An arginine on a helix of the target, a Death-on-curing family protein from Bifidobacterium, puts a positive charge beside a largely hydrophobic patch of helix and loop. The binder is a nanobody, numbered sequentially along its chain rather than by an antibody scheme. All structures and outcomes here are computed predictions, untested by experiment.

Target: MTTSSRGYAPISMSDEEISMLVSSLMDIHREVVKERGFSLGARIPDVVRTQIEGRIESVILSSFGDHFGTTPADRFSDIFEQMAHFAYHMAKGHIFADGNKRTTMISCFSILKSEHIEITTQDAVEARENEVYIYIQQLVTGETGEKDFSDFLRTHSQKMASTEEFKRE

Starting nanobody: EVQLQESGGGLVQAGGSLRLSCAASGSISDAFFTGWYRQAPGKQREVVAVILQDGDGLYVDSVKGRFTISRDNAKNTVYLQMNSLKPEDTAVYYCNVFFMQGEITDEWGKGTLVTVSS

This is the structural model for those sequences.
């Protein structure tokens, strides 16, 4: 196997970037569940919201933050291993009662896109039909592991120029 | 859909204790959270304590250390143990269950009055 770390190094996030990502995941989840006709933020008491944000932050820190002098590059061999770790803990955690897998999938795409990495999958009408969603579901059920998911991402990835649009055929 | 019935309210002296119960007509194990709110005369209903699906209990600052929320999924019942009660705790206490699976709904009980005398 050729080294998976060439051109795909793990990323590190500052405290500010982590805080912004927490907010983004809350927004993504709100949009995921908004398809069912409600606004989550208006109906959830502050003590619940603060706890959920803390749980998201903990997952983000575990994947993208520094710990006791170690960096993500010390803990992961490439961004795909890092993303599999993130996806596992986001999706399998009891962060939300619903929408965890879809939120995880969209978040993975958003983070990879910010690094100019595109994951090529078959066209799907609904999120639950997406190959990445199906892998995340199997990761949660234990049908597959983080290694298999990282291998899937790696073999379906392409690094794109920073100004290139997401137009494909 | 799920109906909630509170019990255990009453009159108690300051420093005393009460235990509220909230019996649900159906399963609450899948609720995102279940909790207790209270409404004092002339005030808005406010959250007191909630228990998340995984069993994690969350409290507002004014009741931390004095109130404990717990849940018995086999009995579809949520409890609020209230210790070191103060006159400021006087309110109608309402049970609430918040569901996120499928349609997002919340259910409320009719309330139980707690009066704490000085």
């Amino acid at each position: 196997m050729t080294t998976s770390s060439r051109g795909y190094a793990p990323i590190s996030m500052s405290d500010e970037e982590i805080s912004m990502l927490v907010s983004s995941l809350m927004d993504i989840h709100r949009e995921v569940v908004k398809e069912r006709g409600f606004s989550l933020g208006a109906r959830i008491p502050d003590v619940v919201r603060t706890q959920i944000e803390g749980r998201i932050e903990s997952v983000i820190l575990s994947s993208f933050g520094d710990h006791f002098g170690t960096t993500p590059a010390d803990r992961f061999s490439d961004i795909f291993e890092q993303m599999a770790h993130f996806a596992y803990h986001m999706a399998k955690g009891h962060i939300f009662a619903d929408g965890n897998k879809r939120t995880t999938m969209i978040s993975c795409f958003s983070i990879l896109k910010s690094e100019h990495i595109e994951i090529t999958t078959q066209d799907a009408v609904e999120a639950r039909e997406n190959e990445v969603y199906i892998y995340i579901q199997q990761l949660v059920t234990g049908e597959t592991g983080e290694k298999d998911f990282s291998d899937f991402l790696r073999t379906h990835s392409q690094k794109m120029a920073s100004t290139e649009e997401f137009k494909r055929e | 859909e799920v109906q909630l019935q509170e019990s255990g309210g009453g009159l108690v002296q300051a420093g005393g204790s009460l235990r509220l119960s909230c019996a649900a007509s159906g399963s609450i194990s899948d609720a995102f959270f279940t909790g207790w709110y209270r409404q004092a005369p002339g005030k808005q209903r406010e959250v007191v304590a909630v228990i998340l699906q995984d069993g994690d209990g969350l409290y507002v600052d004014s009741v931390k250390g004095r109130f404990t929320i717990s849940r018995d999924n086999a009995k579809n019942t949520v409890y609020l143990q209230m210790n070191s009660l103060k006159p400021e705790d006087t309110a109608v206490y309402y049970c609430n269950v918040f569901f996120m699976q499928g349609e997002i709904t919340d259910e409320w009980g009719k309330g139980t009055l707690v009066t704490v005398s000085s």

## Mutant 1

The starting design, our first running best, receives Phe32Asn, Tyr59Arg and Phe98Tyr. In CDR1, Phe32 lies against target Val48, Ile52 and Ala97. Tyr59 in CDR2 grazes target Val47, and Phe98 in CDR3 meets target Leu40 and Arg43.

The mutant is expected to be a much weaker binder and cannot be placed reliably. Asparagine is probably a poor substitute for a ring among hydrophobic residues, though the other changes may contribute.

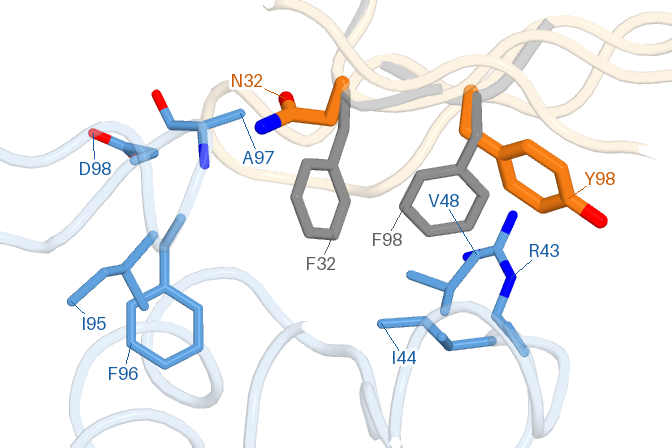
Phe32Asn and Phe98Tyr, laid onto the earlier pose near target Arg43, Val48 and Ala97, with old side chains gray, new ones orange and target residues blue. Throughout, dashed lines are the polar contacts of just the one model drawn; the text follows the consensus of the predictions, so the two can differ.

## Mutant 2

Phe32Thr replaces the same ring, alongside Gly102Asn and Thr105Lys in CDR3. Gly102 has no steady partner, and Thr105 brushes target Arg43.

A much weaker binder is expected, with no dependable pose. Threonine may leave the hydrophobic patch uncovered, and lysine could repel the arginine.

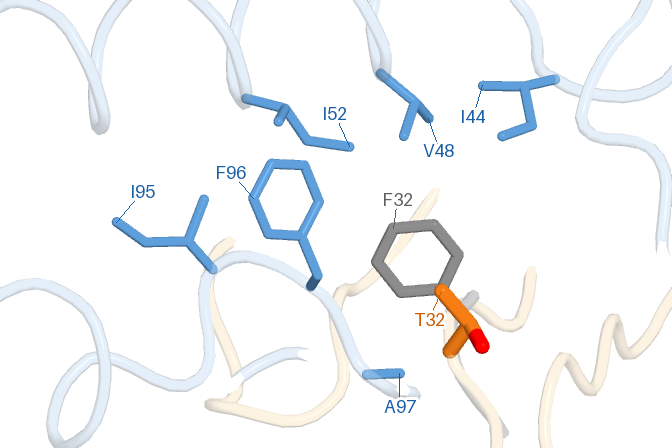
Phe32Thr beside target Val48, Ile52 and Ala97.

## Mutant 3

Leu58Ser comes with Phe98Leu and Gly102Glu. Leu58 in CDR2 rests on target Val47, Val48 and Gln51, Phe98 meets target Leu40 and Arg43, and Gly102 is free.

This too is expected to be a much weaker binder. Its position is uncertain, but shrinking both contacting side chains plausibly costs nonpolar surface.

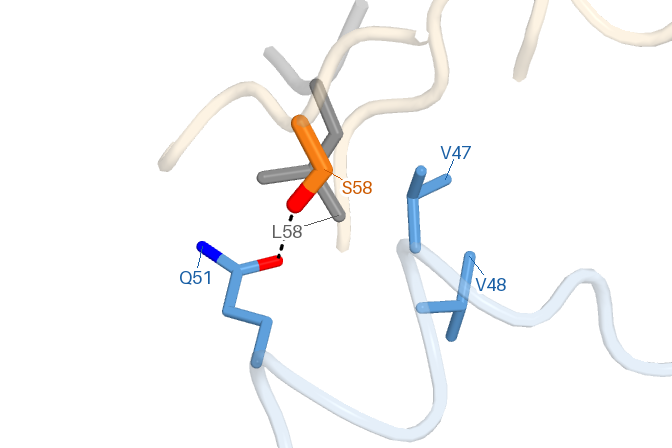
Leu58Ser near target Val47, Val48 and Gln51.

## Mutant 4

Asp54Glu lengthens the CDR2 residue that forms a salt bridge with target Arg55, while Phe98Asp replaces the ring against target Leu40 and Arg43.

The pair is expected to give a much weaker binder, and no clear pose emerges. A carboxylate next to leucine could be costly, or glutamate may misalign the bridge.

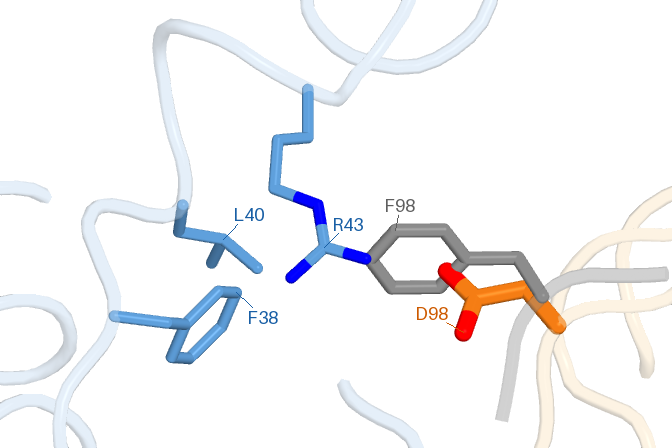
Phe98Asp, laid onto the earlier pose, near target Phe38, Leu40 and Arg43.

## Mutant 5

Leu58His and Tyr59Phe alter the residues that cover and skim target Val47, respectively. Phe98Leu again replaces the ring by target Leu40.

The expectation is a much weaker binder, without a settled orientation. Polar histidine may suit the target's valines poorly, though Phe98Leu, shared with mutant 3, is equally suspect.

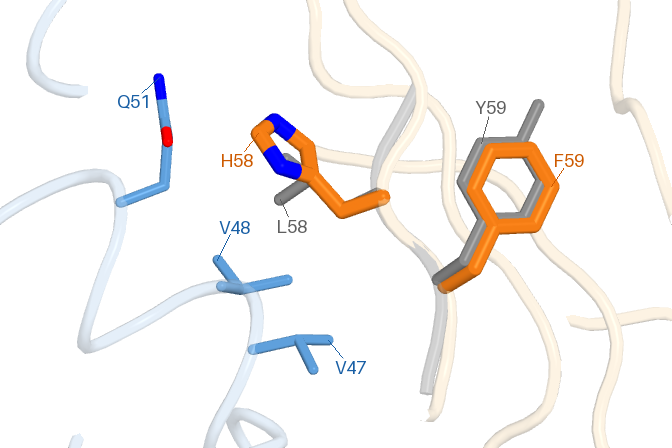
Leu58His and Tyr59Phe, laid onto the earlier pose, by target Val47, Val48 and Gln51.

## Mutant 6

Met100Gly and Gln101Lys are neighbours in CDR3. Met100 lies against target Leu40 and Ala97, and Gln101 just reaches that alanine.

This mutant is expected to be a stronger binder and becomes the running best. Lys101 settles against target Ala97, while Gly100 only skims target Ala97 and Asp98. Binder Phe32 loses target Val48, and binder Ile104 loses target Phe38. The contacts alone do not explain the gain; glycine may let the loop reseat, or lysine may favor the nearby aspartate.

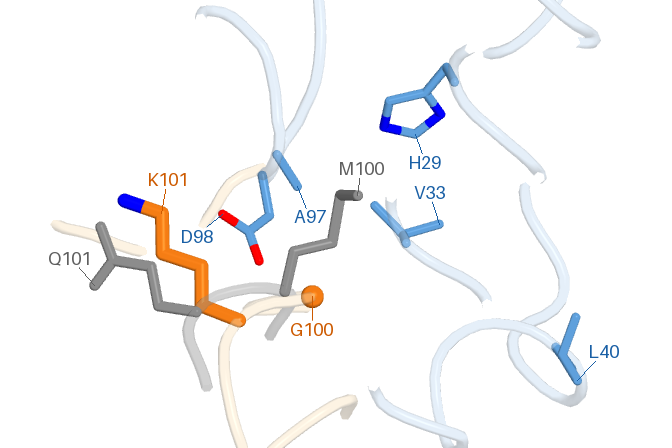
Met100Gly and Gln101Lys near target Leu40, Ala97 and Asp98.

## Mutant 7

Leu52Phe, Gly57Pro and Leu58Val all fall in CDR2. Leu52 touches target Val48, Gly57 has no steady partner, and Leu58 covers target Val47, Val48 and Gln51.

A stronger binder is expected, so all three changes join the running best. Phe52 spans target Val48, Gln51 and Arg55, and Val58 keeps target Val47 and Gln51. Binder Phe98 gains target Phe38, while binder Phe33 loses target Pro45. The broader ring probably covers the helix better, and Pro57, though out of contact, may stiffen the loop.

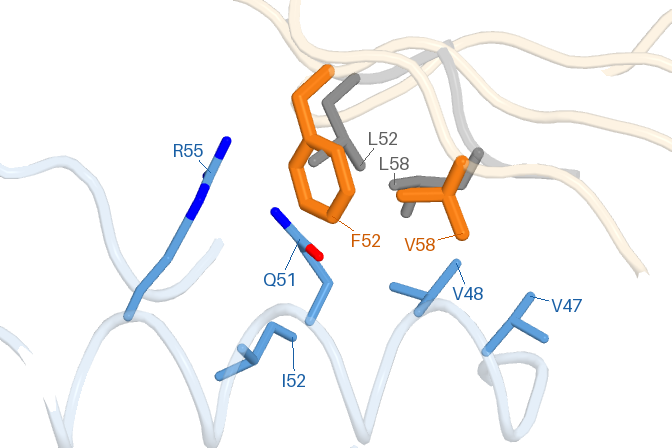
Leu52Phe and Leu58Val along target Val47, Val48, Gln51 and Arg55.

## Mutant 8

Phe32Ile and Phe33Met come with Asp56Gln. Phe32 now sits among target Ile52, Ile95, Phe96 and Ala97, and Phe33 against target Ile44 and Val48. Asp56 hydrogen-bonds to target Gln51 and pairs with target Arg55.

The result is expected to be a much weaker binder, with no trustworthy pose. Both CDR1 replacements are hydrophobic, so ring shape may matter, although a charge is also lost.

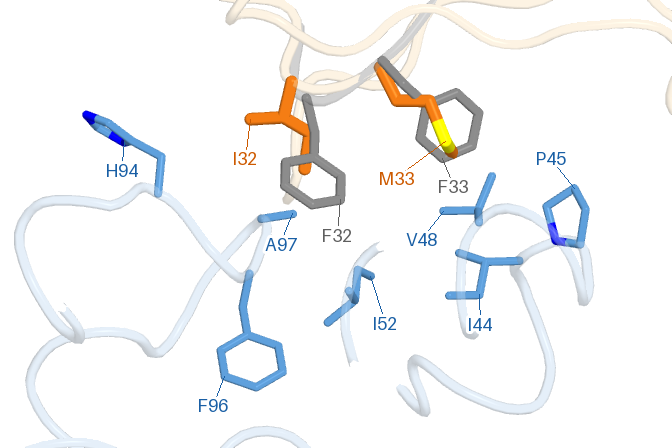
Phe32Ile and Phe33Met, laid onto the earlier pose, near target Ile44, Val48, Ile52 and Phe96.

## Mutant 9

Here the changes are Phe32Leu, Gly100Ala and Asp106Glu. Phe32 occupies its hydrophobic niche, and Gly100 skims target Phe38, Ala97 and Asp98. Asp106, initially paired with target Arg43, now has no steady partner.

This is expected to be a much weaker binder. Leu32 retains only target Ala97, Ala100 makes glancing contact, Glu106 stays free, and binder Phe98 loses target Phe38. Leucine seems unable to fill the ring's space.

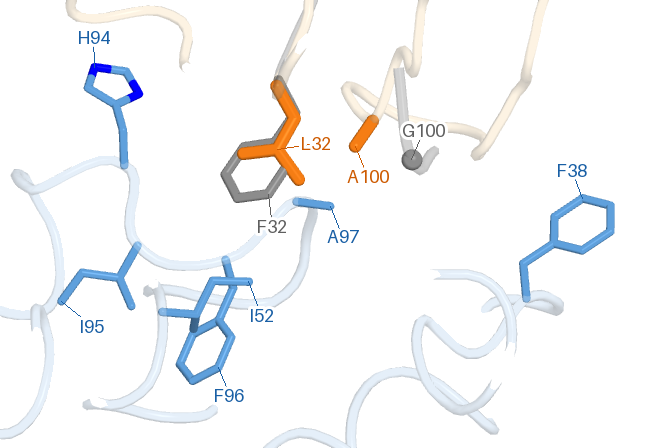
Phe32Leu and Gly100Ala near target Phe38, Ile52, Phe96 and Ala97.

## Mutant 10

Val50Tyr enlarges a CDR2 residue resting on target Val48, and Gly100Ser adds a side chain close to target Ala97.

Together they are expected to make a much weaker binder, whose placement is unresolved. Tyrosine may be too large where two valines met.

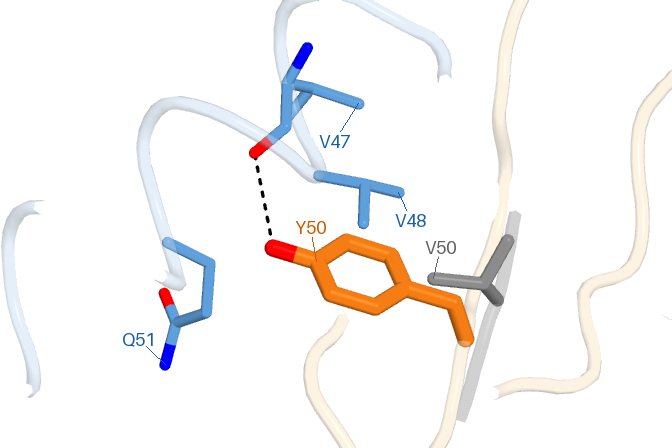
Val50Tyr beside target Val47, Val48 and Gln51.

## Mutant 11

Phe52Gln, Asp56Glu and Tyr59Lys revisit CDR2. Phe52 spans the target helix, Asp56 engages target Gln51 and Arg55, and Tyr59 grazes target Val47.

Again, a much weaker binder is expected. Gln52 hydrogen-bonds to target Arg55, Glu56 finds no steady partner, Lys59 stays peripheral, and binder Phe33 regains target Pro45. The new bond apparently cannot repay the lost contacts.

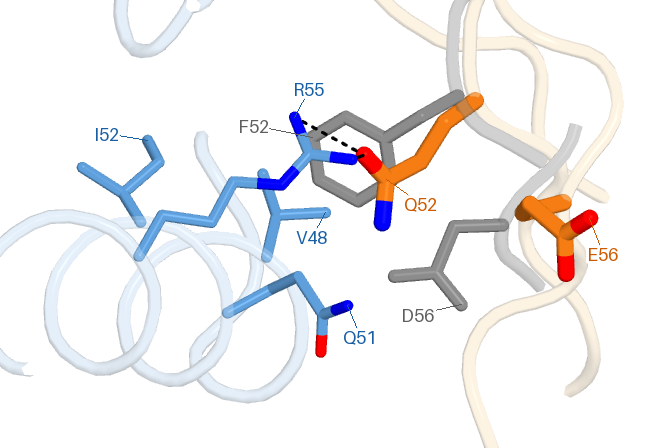
Phe52Gln and Asp56Glu facing target Val48, Gln51 and Arg55.

## Mutant 12

Phe52Leu restores the original residue in place of the ring over target Val48, Gln51 and Arg55. Gly100Gln replaces the glycine near target Ala97.

The mutant is expected to be a much weaker binder. Leu52 hardly reaches the helix, and binder Phe33 and Val50 both lose target Val48. Gln100 hydrogen-bonds to the backbone of target Ala97. Binder Ile104 and Asp106 recover target Phe38 and Arg43, respectively, while binder Phe98 loses the former. The nanobody seems to trade its hold on the helix for less useful CDR3 contacts.

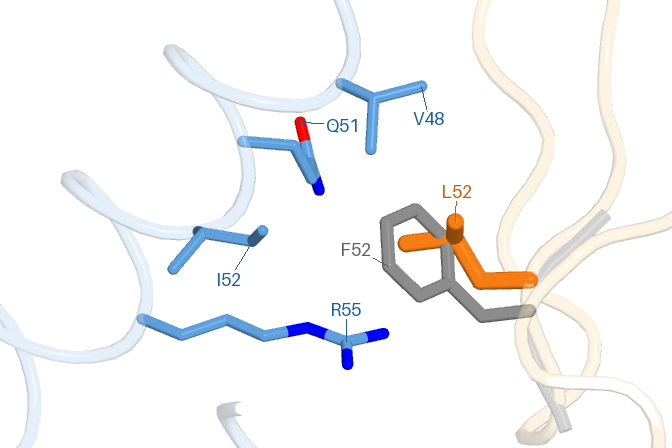
Phe52Leu near target Val48, Gln51 and Arg55.

## Mutant 13

Asp54Gly, Gly100Ile and Thr105Ser come together. Asp54 pairs with target Arg55, and Gly100 skims target Ala97. Thr105 now touches target Phe38 and hydrogen-bonds to target Arg43.

A much weaker binder is expected, and its pose is unreliable. Removing the salt bridge or crowding position 100 could each account for that.

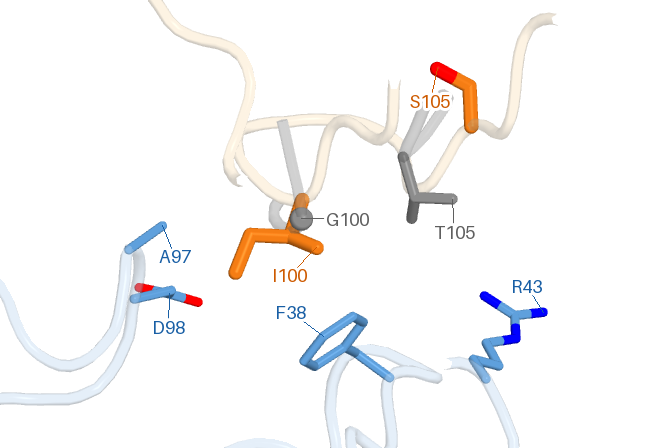
Gly100Ile and Thr105Ser near target Phe38, Arg43, Ala97 and Asp98.

## Mutant 14

Gln53Tyr and Asp56Glu in CDR2 accompany Phe99Trp in CDR3. Gln53 has no steady partner, Asp56 engages target Gln51 and Arg55, and Phe99 brushes target Ala97.

This combination is expected to be a stronger binder and becomes the running best. Tyr53 lies against target His94 and hydrogen-bonds to the backbone of target Gly93 and His94. Glu56 only grazes its former partners, and Trp99 remains marginal. Tyrosine, offering both a ring and a hydroxyl, is the likeliest contributor, though it is not tested alone.

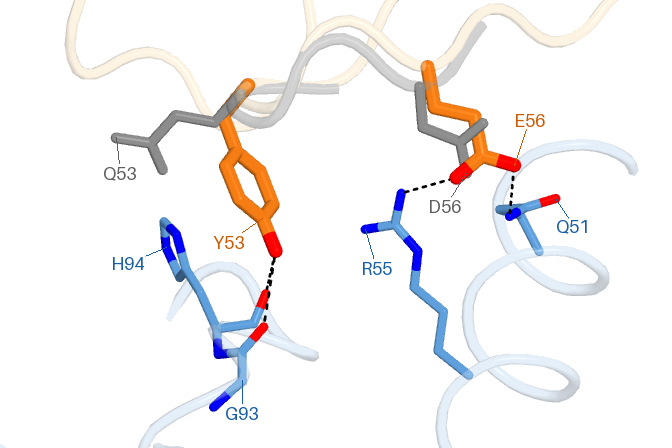
Gln53Tyr and Asp56Glu near target Gln51, Arg55, Gly93 and His94.

## Mutant 15

Phe52Tyr adds a hydroxyl to the ring over target Val48, Gln51 and Arg55, while Tyr59Pro replaces a residue grazing target Val47.

The expectation is a much weaker binder. Tyr52 keeps target Gln51 and Arg55 and hydrogen-bonds to the backbone of target Val48. Binder Tyr53 gains a bond to target Arg55, and Pro59 has no steady contact. These contacts hardly explain the loss; burying the hydroxyl may be costly, or proline may distort the strand.

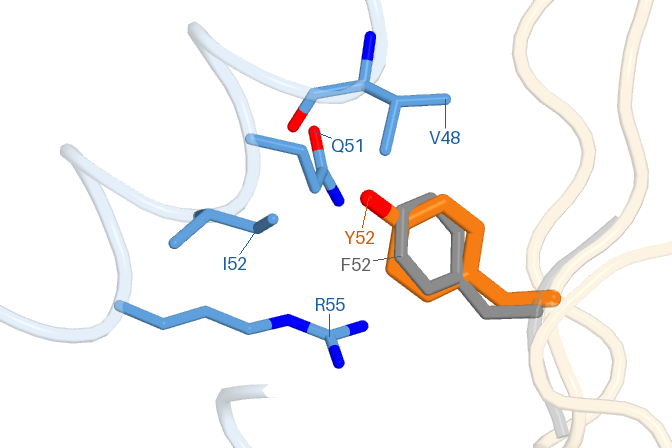
Phe52Tyr against target Val48, Gln51 and Arg55.

## Mutant 16

Phe32Val, Asp54Trp and Glu56Asp are combined. Phe32 contacts target Ile52 and the loop from His94 to Ala97, Asp54 pairs with target Arg55, and Glu56 grazes target Gln51 and Arg55.

This is expected to be a much weaker binder, with no convincing pose. Losing both the ring and the Asp54 salt bridge is the probable cause.

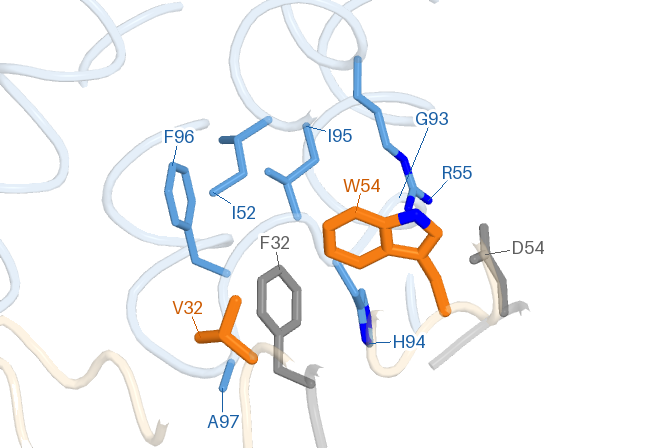
Phe32Val and Asp54Trp near target Ile52, Arg55, His94 and Phe96.

## What the target wants

The overall best is mutant 14, which also carries the changes from mutants 6 and 7. It is expected to be a much stronger binder than the start, with a confidently modelled interface.

Final nanobody: EVQLQESGGGLVQAGGSLRLSCAASGSISDAFFTGWYRQAPGKQREVVAVIFYDGEPVYVDSVKGRFTISRDNAKNTVYLQMNSLKPEDTAVYYCNVFWGKGEITDEWGKGTLVTVSS

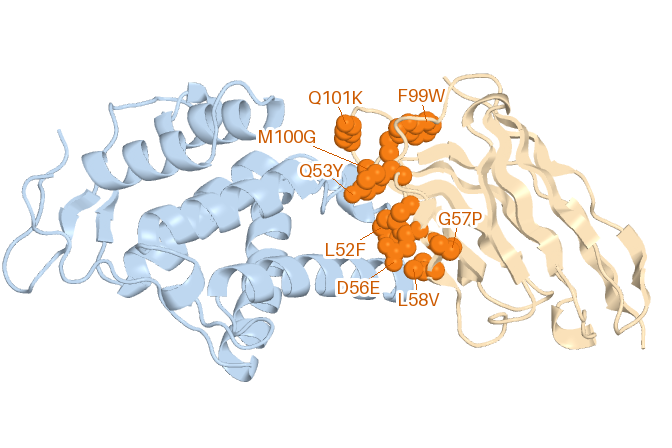
The final complex, with the target pale blue, the binder pale orange and side chains that differ from the start as orange spheres.

The predictions favor aromatic rings on the target's helix and adjoining loop: binder Phe32 between target Ile52 and residues 94 to 97, Phe52 across target Val48, Gln51 and Arg55, and Tyr53 at target Gly93 and His94. Binder Asp54 supplies the acidic partner for Arg55.

Around these, binder Phe33 and Val50 cover target Val48, Val58 meets target Val47 and Gln51, and the framework's Tyr37 and Val47 meet target Pro45. In CDR3, the favored arrangement has Phe98 against target Ile44, glycine at 100, and Lys101 against target Asp98.

The predictions disfavor replacing Phe32, Phe52, Asp54 or Phe98, putting bulk at 50 or a polar residue at 58, and restoring a side chain at 100. Each was tried only alongside other changes, so these are patterns rather than isolated effects. Extra hydrogen bonds alone do not ensure better predicted binding, and seem most useful when the hydrophobic fit is preserved.